Client: My target is Topoisomerase I damage affected protein 2 from Candida glabrata: MVIEKIDDKSSNSPLTAPRLIDLIESQFSESQVSADTLIQHILESLNKHSSQYKYIVSVTSIDIPTESSSSCEIDNKFGASWNAKKDGFLTHVLEDKHAGKNHVVSVAWLSK

The starting antibody Fv is: VH: EVQLVQSGAEVKKPGASVKVSCKASGYAFTYFFLHWVRQAPGQGLEWIGGISPNNDVKKYRQKFQGRVTMTADTSTSTVYMELSSLRSEDTAVYYCARGGDFDDSGGYIRGFVVWGQGTLVTVSS VL: DVQVTQSPSSLSASVGDRVTITCRSSQSSYDSDILIYISWYLHKPGKAPQLLIYEDSKRASGVPDRFSGSGSGTDFTLTISSLQPEDFATYYCMQRSGLTRTFGQGTKVEIK

Where do they meet?

Consultant: On a largely helical surface. The heavy chain (HC) covers target Ser29 to Gln32, His41 and the stretch around Asp96. The light chain (LC) reaches target Arg19, Glu30, Ser45, Lys48 and His49. Antibody residues carry HC or LC and are numbered sequentially along each chain; unlabelled residues are the target's. All structures and outcomes here are computed predictions, with nothing measured in a lab.

Client: What does LC L35Q do?

Consultant: LC Leu35 rests against Leu23, Ser45, Lys48 and His49. With glutamine, predicted binding is reduced. No reliable pose emerges, but a polar amide probably suits this partly greasy patch poorly.

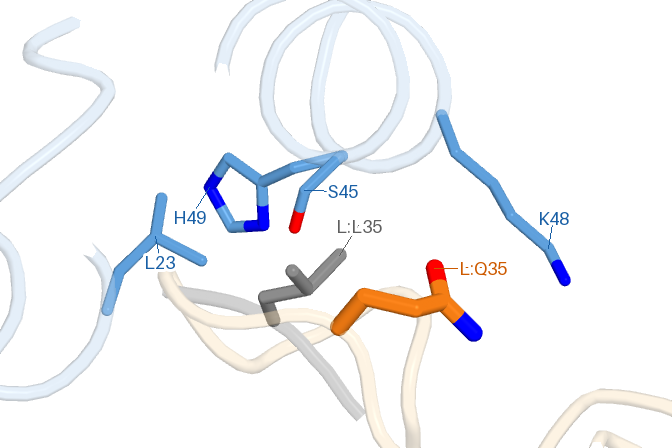
LC L35Q beside Leu23, Ser45, Lys48 and His49, with the old side chain gray, the new one orange and target residues blue. In every panel, a dashed line is a polar contact in that particular model; the text follows the consensus of the predictions, so the two can differ.

Client: And HC N54Q?

Consultant: HC Asn54 hydrogen-bonds to Asp96 and the backbone of Lys97 and His98. Computed binding goes down. The new contacts are uncertain; the extra methylene may push the amide past its partners.

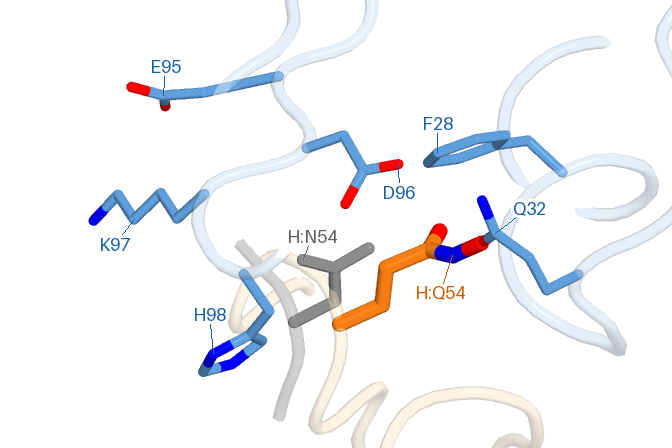
HC N54Q with Asp96, Lys97 and His98.

Client: What about LC I34E?

Consultant: LC Ile34 lies against Arg19, and its backbone bonds to His49. This variant is predicted to bind more weakly. Its placement is unclear, though nonpolar bulk may serve this loop better than charge.

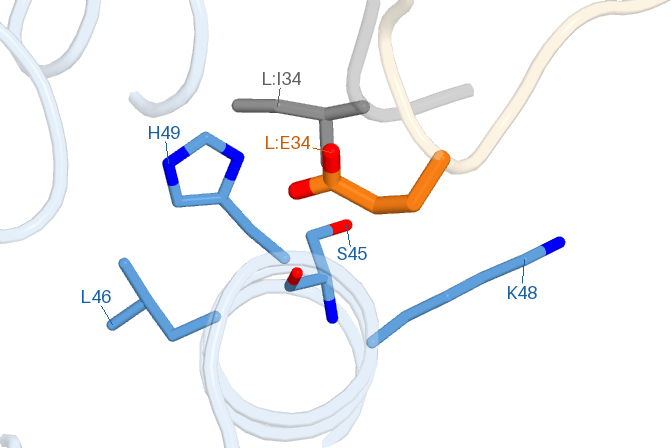
LC I34E near Ser45, Lys48 and His49, with the old binder overlaid on the new pose.

Client: How does HC Y31N fare?

Consultant: HC Tyr31 touches Gln32 and hydrogen-bonds to His98. Predicted binding is improved, making this the running best. The asparagine pairs backbone to backbone with Gln32, HC Phe32 meets Val33, and HC Phe33 shifts from Ser29 to Glu30. That resettling of the loop may explain the gain.

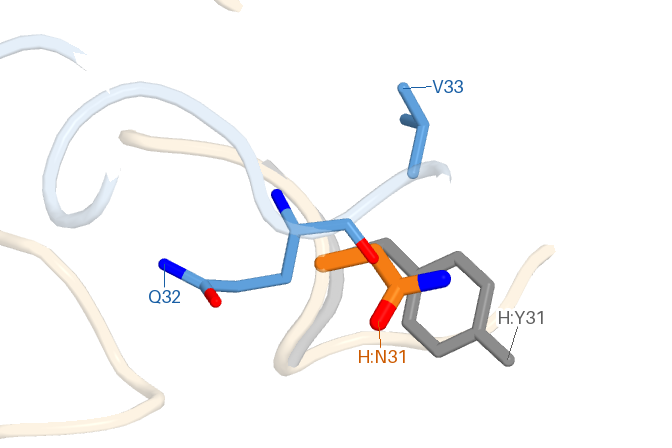
HC Y31N with Gln32 and Val33, the old binder overlaid on the new pose.

Client: Suppose HC F32W comes with LC D33Y/L99F.

Consultant: HC Phe32 contacts Val33, the LC Asp33 backbone bonds to Arg19, and LC Leu99 sits against Ser26 and Glu30. Predicted affinity is far lower, with no dependable pose. Larger rings may crowd the interface, but no single swap can be blamed.

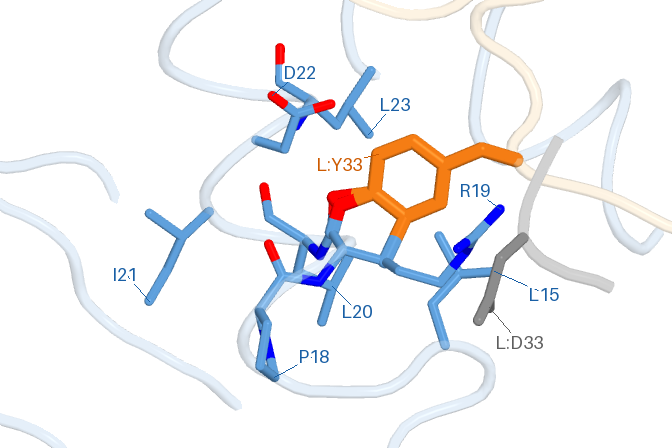
LC D33Y near Leu15, Arg19 and Leu23.

Client: And HC N54F/Y108S with LC G98H?

Consultant: In the running best, HC Asn54 touches Gln32, HC Tyr108 bonds to Ser31 and covers Thr37 and His41, and LC Gly98 grazes Ser26 and Glu30. Computed binding drops sharply. The structure is unresolved; lost tyrosine packing or added bulk at the other sites could be responsible.

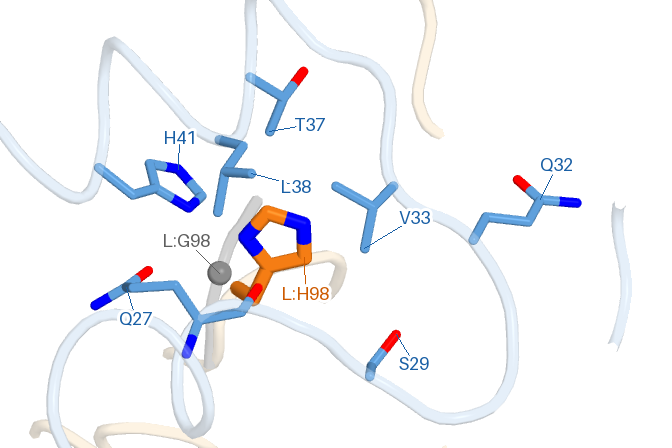
LC G98H near Gln27, Ser29 and His41, with the old binder overlaid on the new pose.

Client: What happens with LC I36Y?

Consultant: LC Ile36 holds Lys48 through a backbone hydrogen bond. Tyrosine is predicted to destabilize the complex greatly. That backbone contact doesn't explain the loss, and there is no trustworthy pose to inspect.

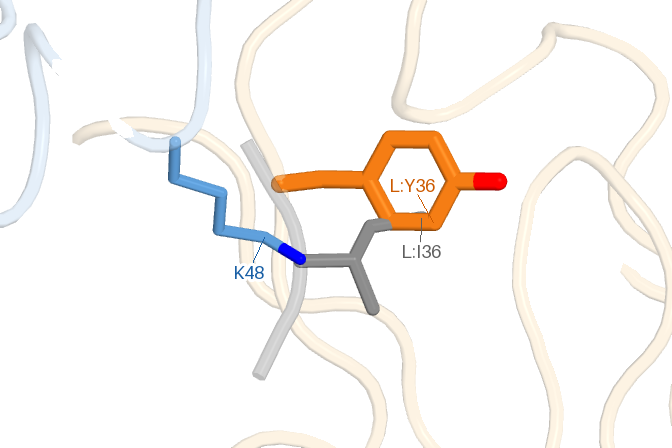
LC I36Y beside Lys48.

Client: How about HC N55T?

Consultant: HC Asn55 hydrogen-bonds to Ser29 at this stage. Predicted affinity is higher, and the swap joins the running best. Threonine keeps that bond and adds packing on Phe28, while HC Asn54 gains a bond to Gln32. A hydroxyl paired with a methyl plausibly suits this mixed surface.

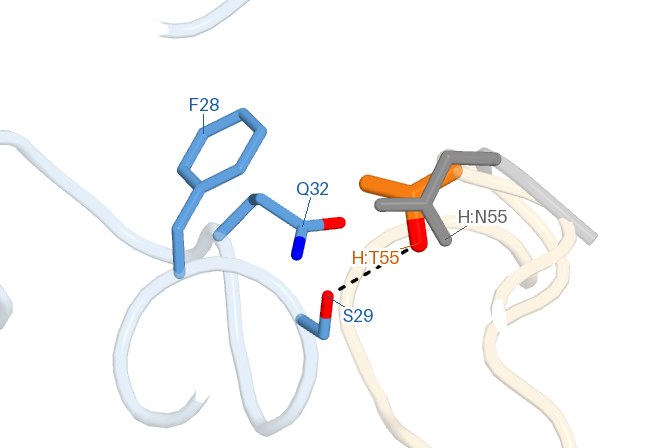
HC N55T with Phe28, Ser29 and Gln32.

Client: What does LC R101L do?

Consultant: LC Arg101 forms a salt bridge with Glu30. Predicted binding is essentially unchanged, so arginine stays. Leucine makes no lasting contact, but HC Tyr108 picks up a hydrogen bond to Glu30, which may compensate.

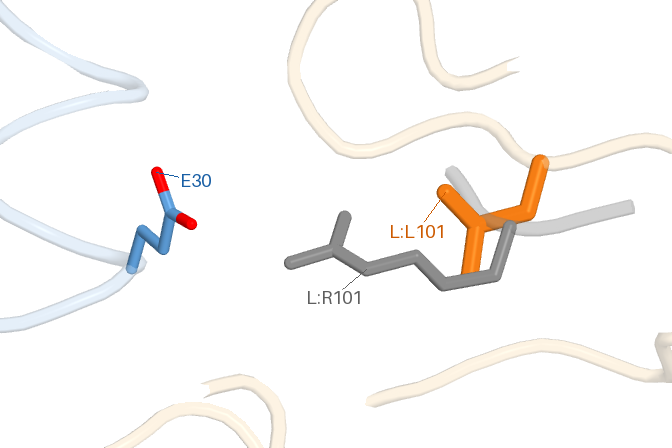
LC R101L beside Glu30.

Client: And HC N31Y, restoring the tyrosine?

Consultant: HC Asn31 has its backbone bond to Gln32 and touches Gln32 and Val33. Computed binding holds about level, and asparagine is retained. Tyrosine now makes the same backbone pairing, suggesting that the loop's seating matters more than this side chain.

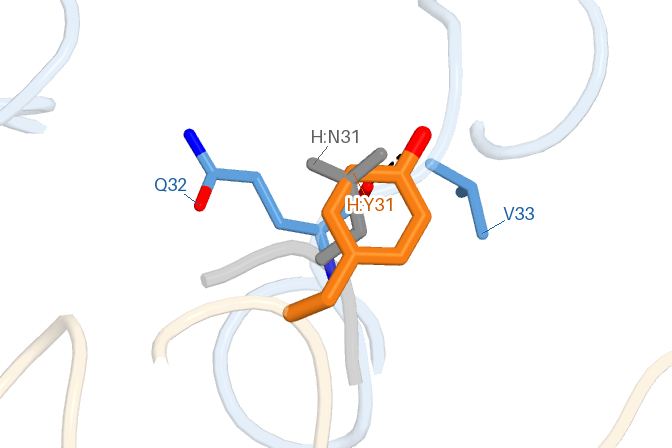
HC N31Y with Gln32 and Val33.

Client: What about HC S52N/G100Y with LC L35I?

Consultant: HC Ser52 bonds to the Ser29 backbone, HC Gly100 has no stable contact, and LC Leu35 touches Leu23 and Ser45. The variant is predicted to bind far more tightly and becomes the running best.

HC Tyr100 lies against Glu30, Ser31 and His41, hydrogen-bonding to the histidine. HC Asn52 keeps serine's contacts, LC Ile35 meets Ser45 and His49, and HC Thr55 loses its Phe28 packing and Ser29 bond. Filling empty space with tyrosine is a plausible cause, but the swaps share the credit.

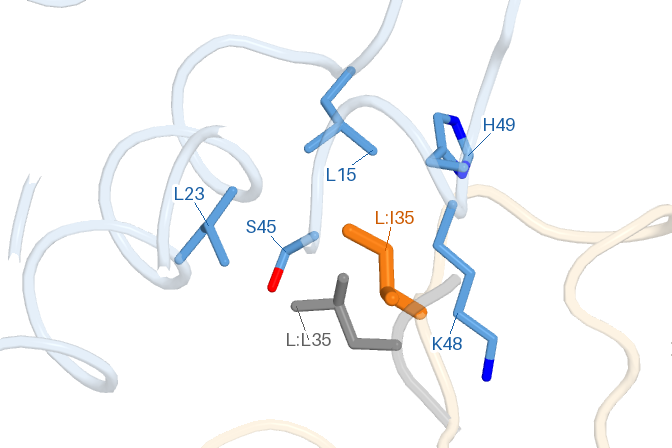
LC L35I among Leu15, Leu23, Ser45 and His49.

Client: And HC H35R/N54H with LC L99Q?

Consultant: HC His35 hydrogen-bonds to Glu30, HC Asn54 bonds to Gln32 and Asp96, and LC Leu99 covers Ser26, Ser29 and Glu30. Predicted binding is greatly reduced. Without a credible pose the cause stays open, though the fit around Glu30 or Asp96 may be disturbed.

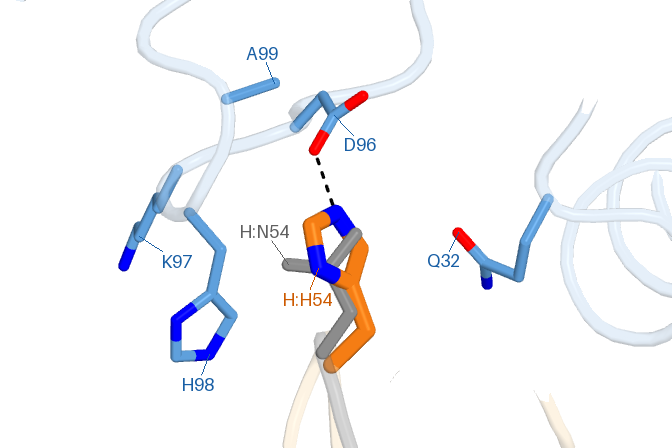
HC N54H with Gln32, Asp96 and His98.

Client: How does LC Y37W compare?

Consultant: LC Tyr37 bonds to Ser45 and leans on Lys48. Computed binding goes up slightly, and the swap is carried forward. Tryptophan gives up the hydrogen bond but spans Glu44 and Lys48, its broader ring probably covering their aliphatic stems.

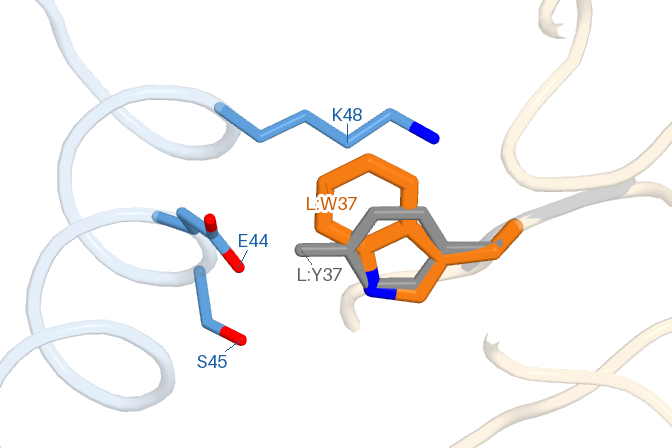
LC Y37W with Glu44, Ser45 and Lys48.

Client: Suppose HC V57A accompanies LC I35V/W37Y.

Consultant: HC Val57 only brushes Ser29, LC Ile35 contacts Leu15, Ser45 and His49, and LC Trp37 covers Glu44 and Lys48. Predicted affinity is lower. Alanine has no steady partner, valine trades Leu15 for Lys48, and tyrosine regains Ser45 but leaves Glu44. Each side chain shrinks, so thinner packing overall is a likely reason.

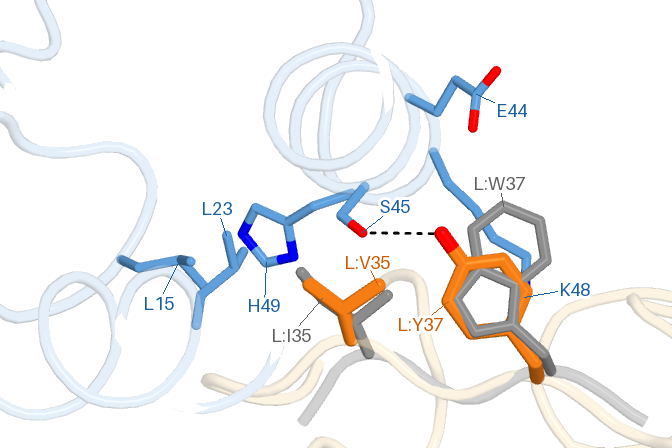
LC I35V/W37Y near Leu15, Glu44, Ser45 and Lys48.

Client: What about HC R110H?

Consultant: HC Arg110 hydrogen-bonds to Gln27 and His41. Predicted binding hardly moves, and the running best stands. Histidine still bonds to Gln27 and rests on His41, which may be enough.

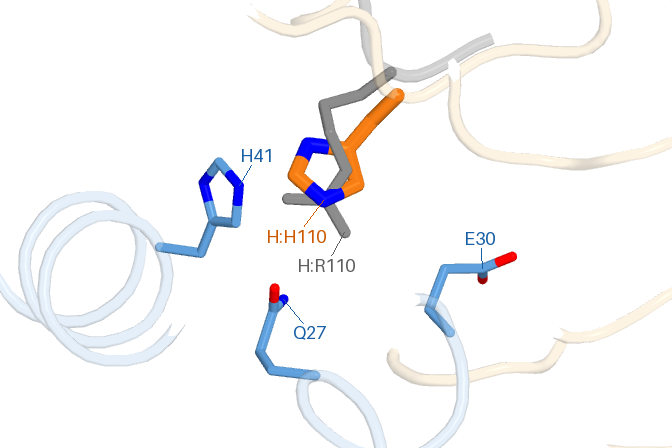
HC R110H with Gln27, Glu30 and His41.

Client: And HC F33N?

Consultant: HC Phe33 presses on Ser29 and Glu30, pairing with the latter's backbone. The swap is predicted to destabilize the complex severely. Asparagine bonds to the backbone of both, but HC Phe32 loses Ser31 and Val33, and HC His35 loses Glu30. The ring probably braces its neighbours as well as packing.

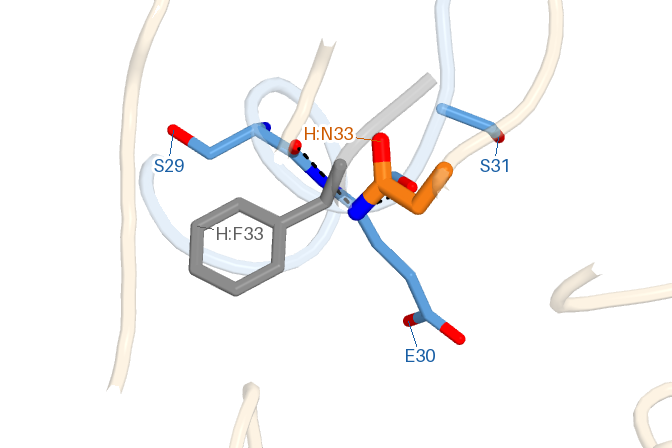
HC F33N with Ser29, Glu30 and Ser31.

Client: What does HC V57T do?

Consultant: HC Val57 sits just within reach of Ser29. Predicted affinity is about the same, so valine remains. Threonine contacts Ser29 more fully, but this position seems peripheral.

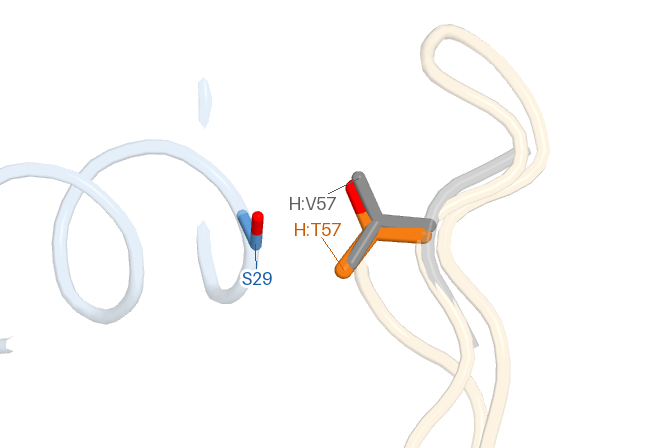
HC V57T beside Ser29.

Client: Which variant is best overall?

Consultant: The one carrying HC Y31N/S52N/N55T/G100Y and LC L35I/Y37W: VH: EVQLVQSGAEVKKPGASVKVSCKASGYAFTNFFLHWVRQAPGQGLEWIGGINPNTDVKKYRQKFQGRVTMTADTSTSTVYMELSSLRSEDTAVYYCARGYDFDDSGGYIRGFVVWGQGTLVTVSS VL: DVQVTQSPSSLSASVGDRVTITCRSSQSSYDSDIIIWISWYLHKPGKAPQLLIYEDSKRASGVPDRFSGSGSGTDFTLTISSLQPEDFATYYCMQRSGLTRTFGQGTKVEIK

Its interface is confidently modelled, and it is predicted to bind far more tightly than the start.

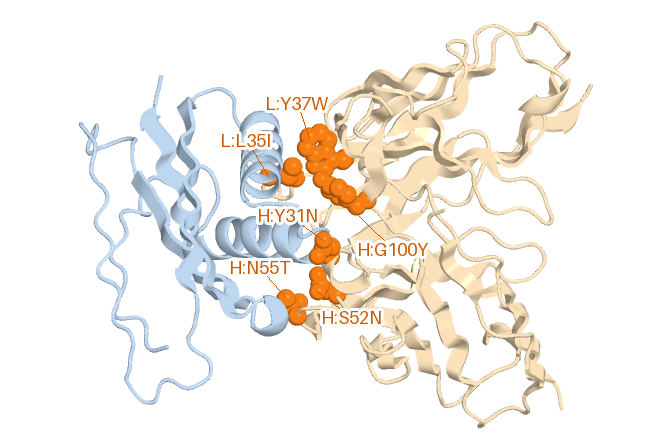
The whole final complex, target pale blue and binder pale orange, with side chains that differ from the start as orange spheres.

Client: So what does this target want from a binder?

Consultant: The predictions favor aromatic packing and backbone pairing along Ser29 to Val33, through HC positions 31 to 33 and especially HC Phe33. In the best variant, HC Tyr100 and HC Tyr108 cover His41, while HC His35 and LC Leu99 flank Glu30, though these changed only in groups. Compact polar side chains are favored nearby: asparagine at HC 54, facing Gln32 and Asp96, and threonine at HC 55.

Along Glu44 to His49, they favor an aliphatic residue at LC 35 and, slightly, tryptophan at LC 37, with LC Asp56 pairing with Lys48. HC 57, HC 110 and LC 101 each tolerate the lone swap tried. They disfavor glutamate at LC 34, glutamine at LC 35 or HC 54, tyrosine at LC 36, and trading the HC Phe33 ring for a small amide.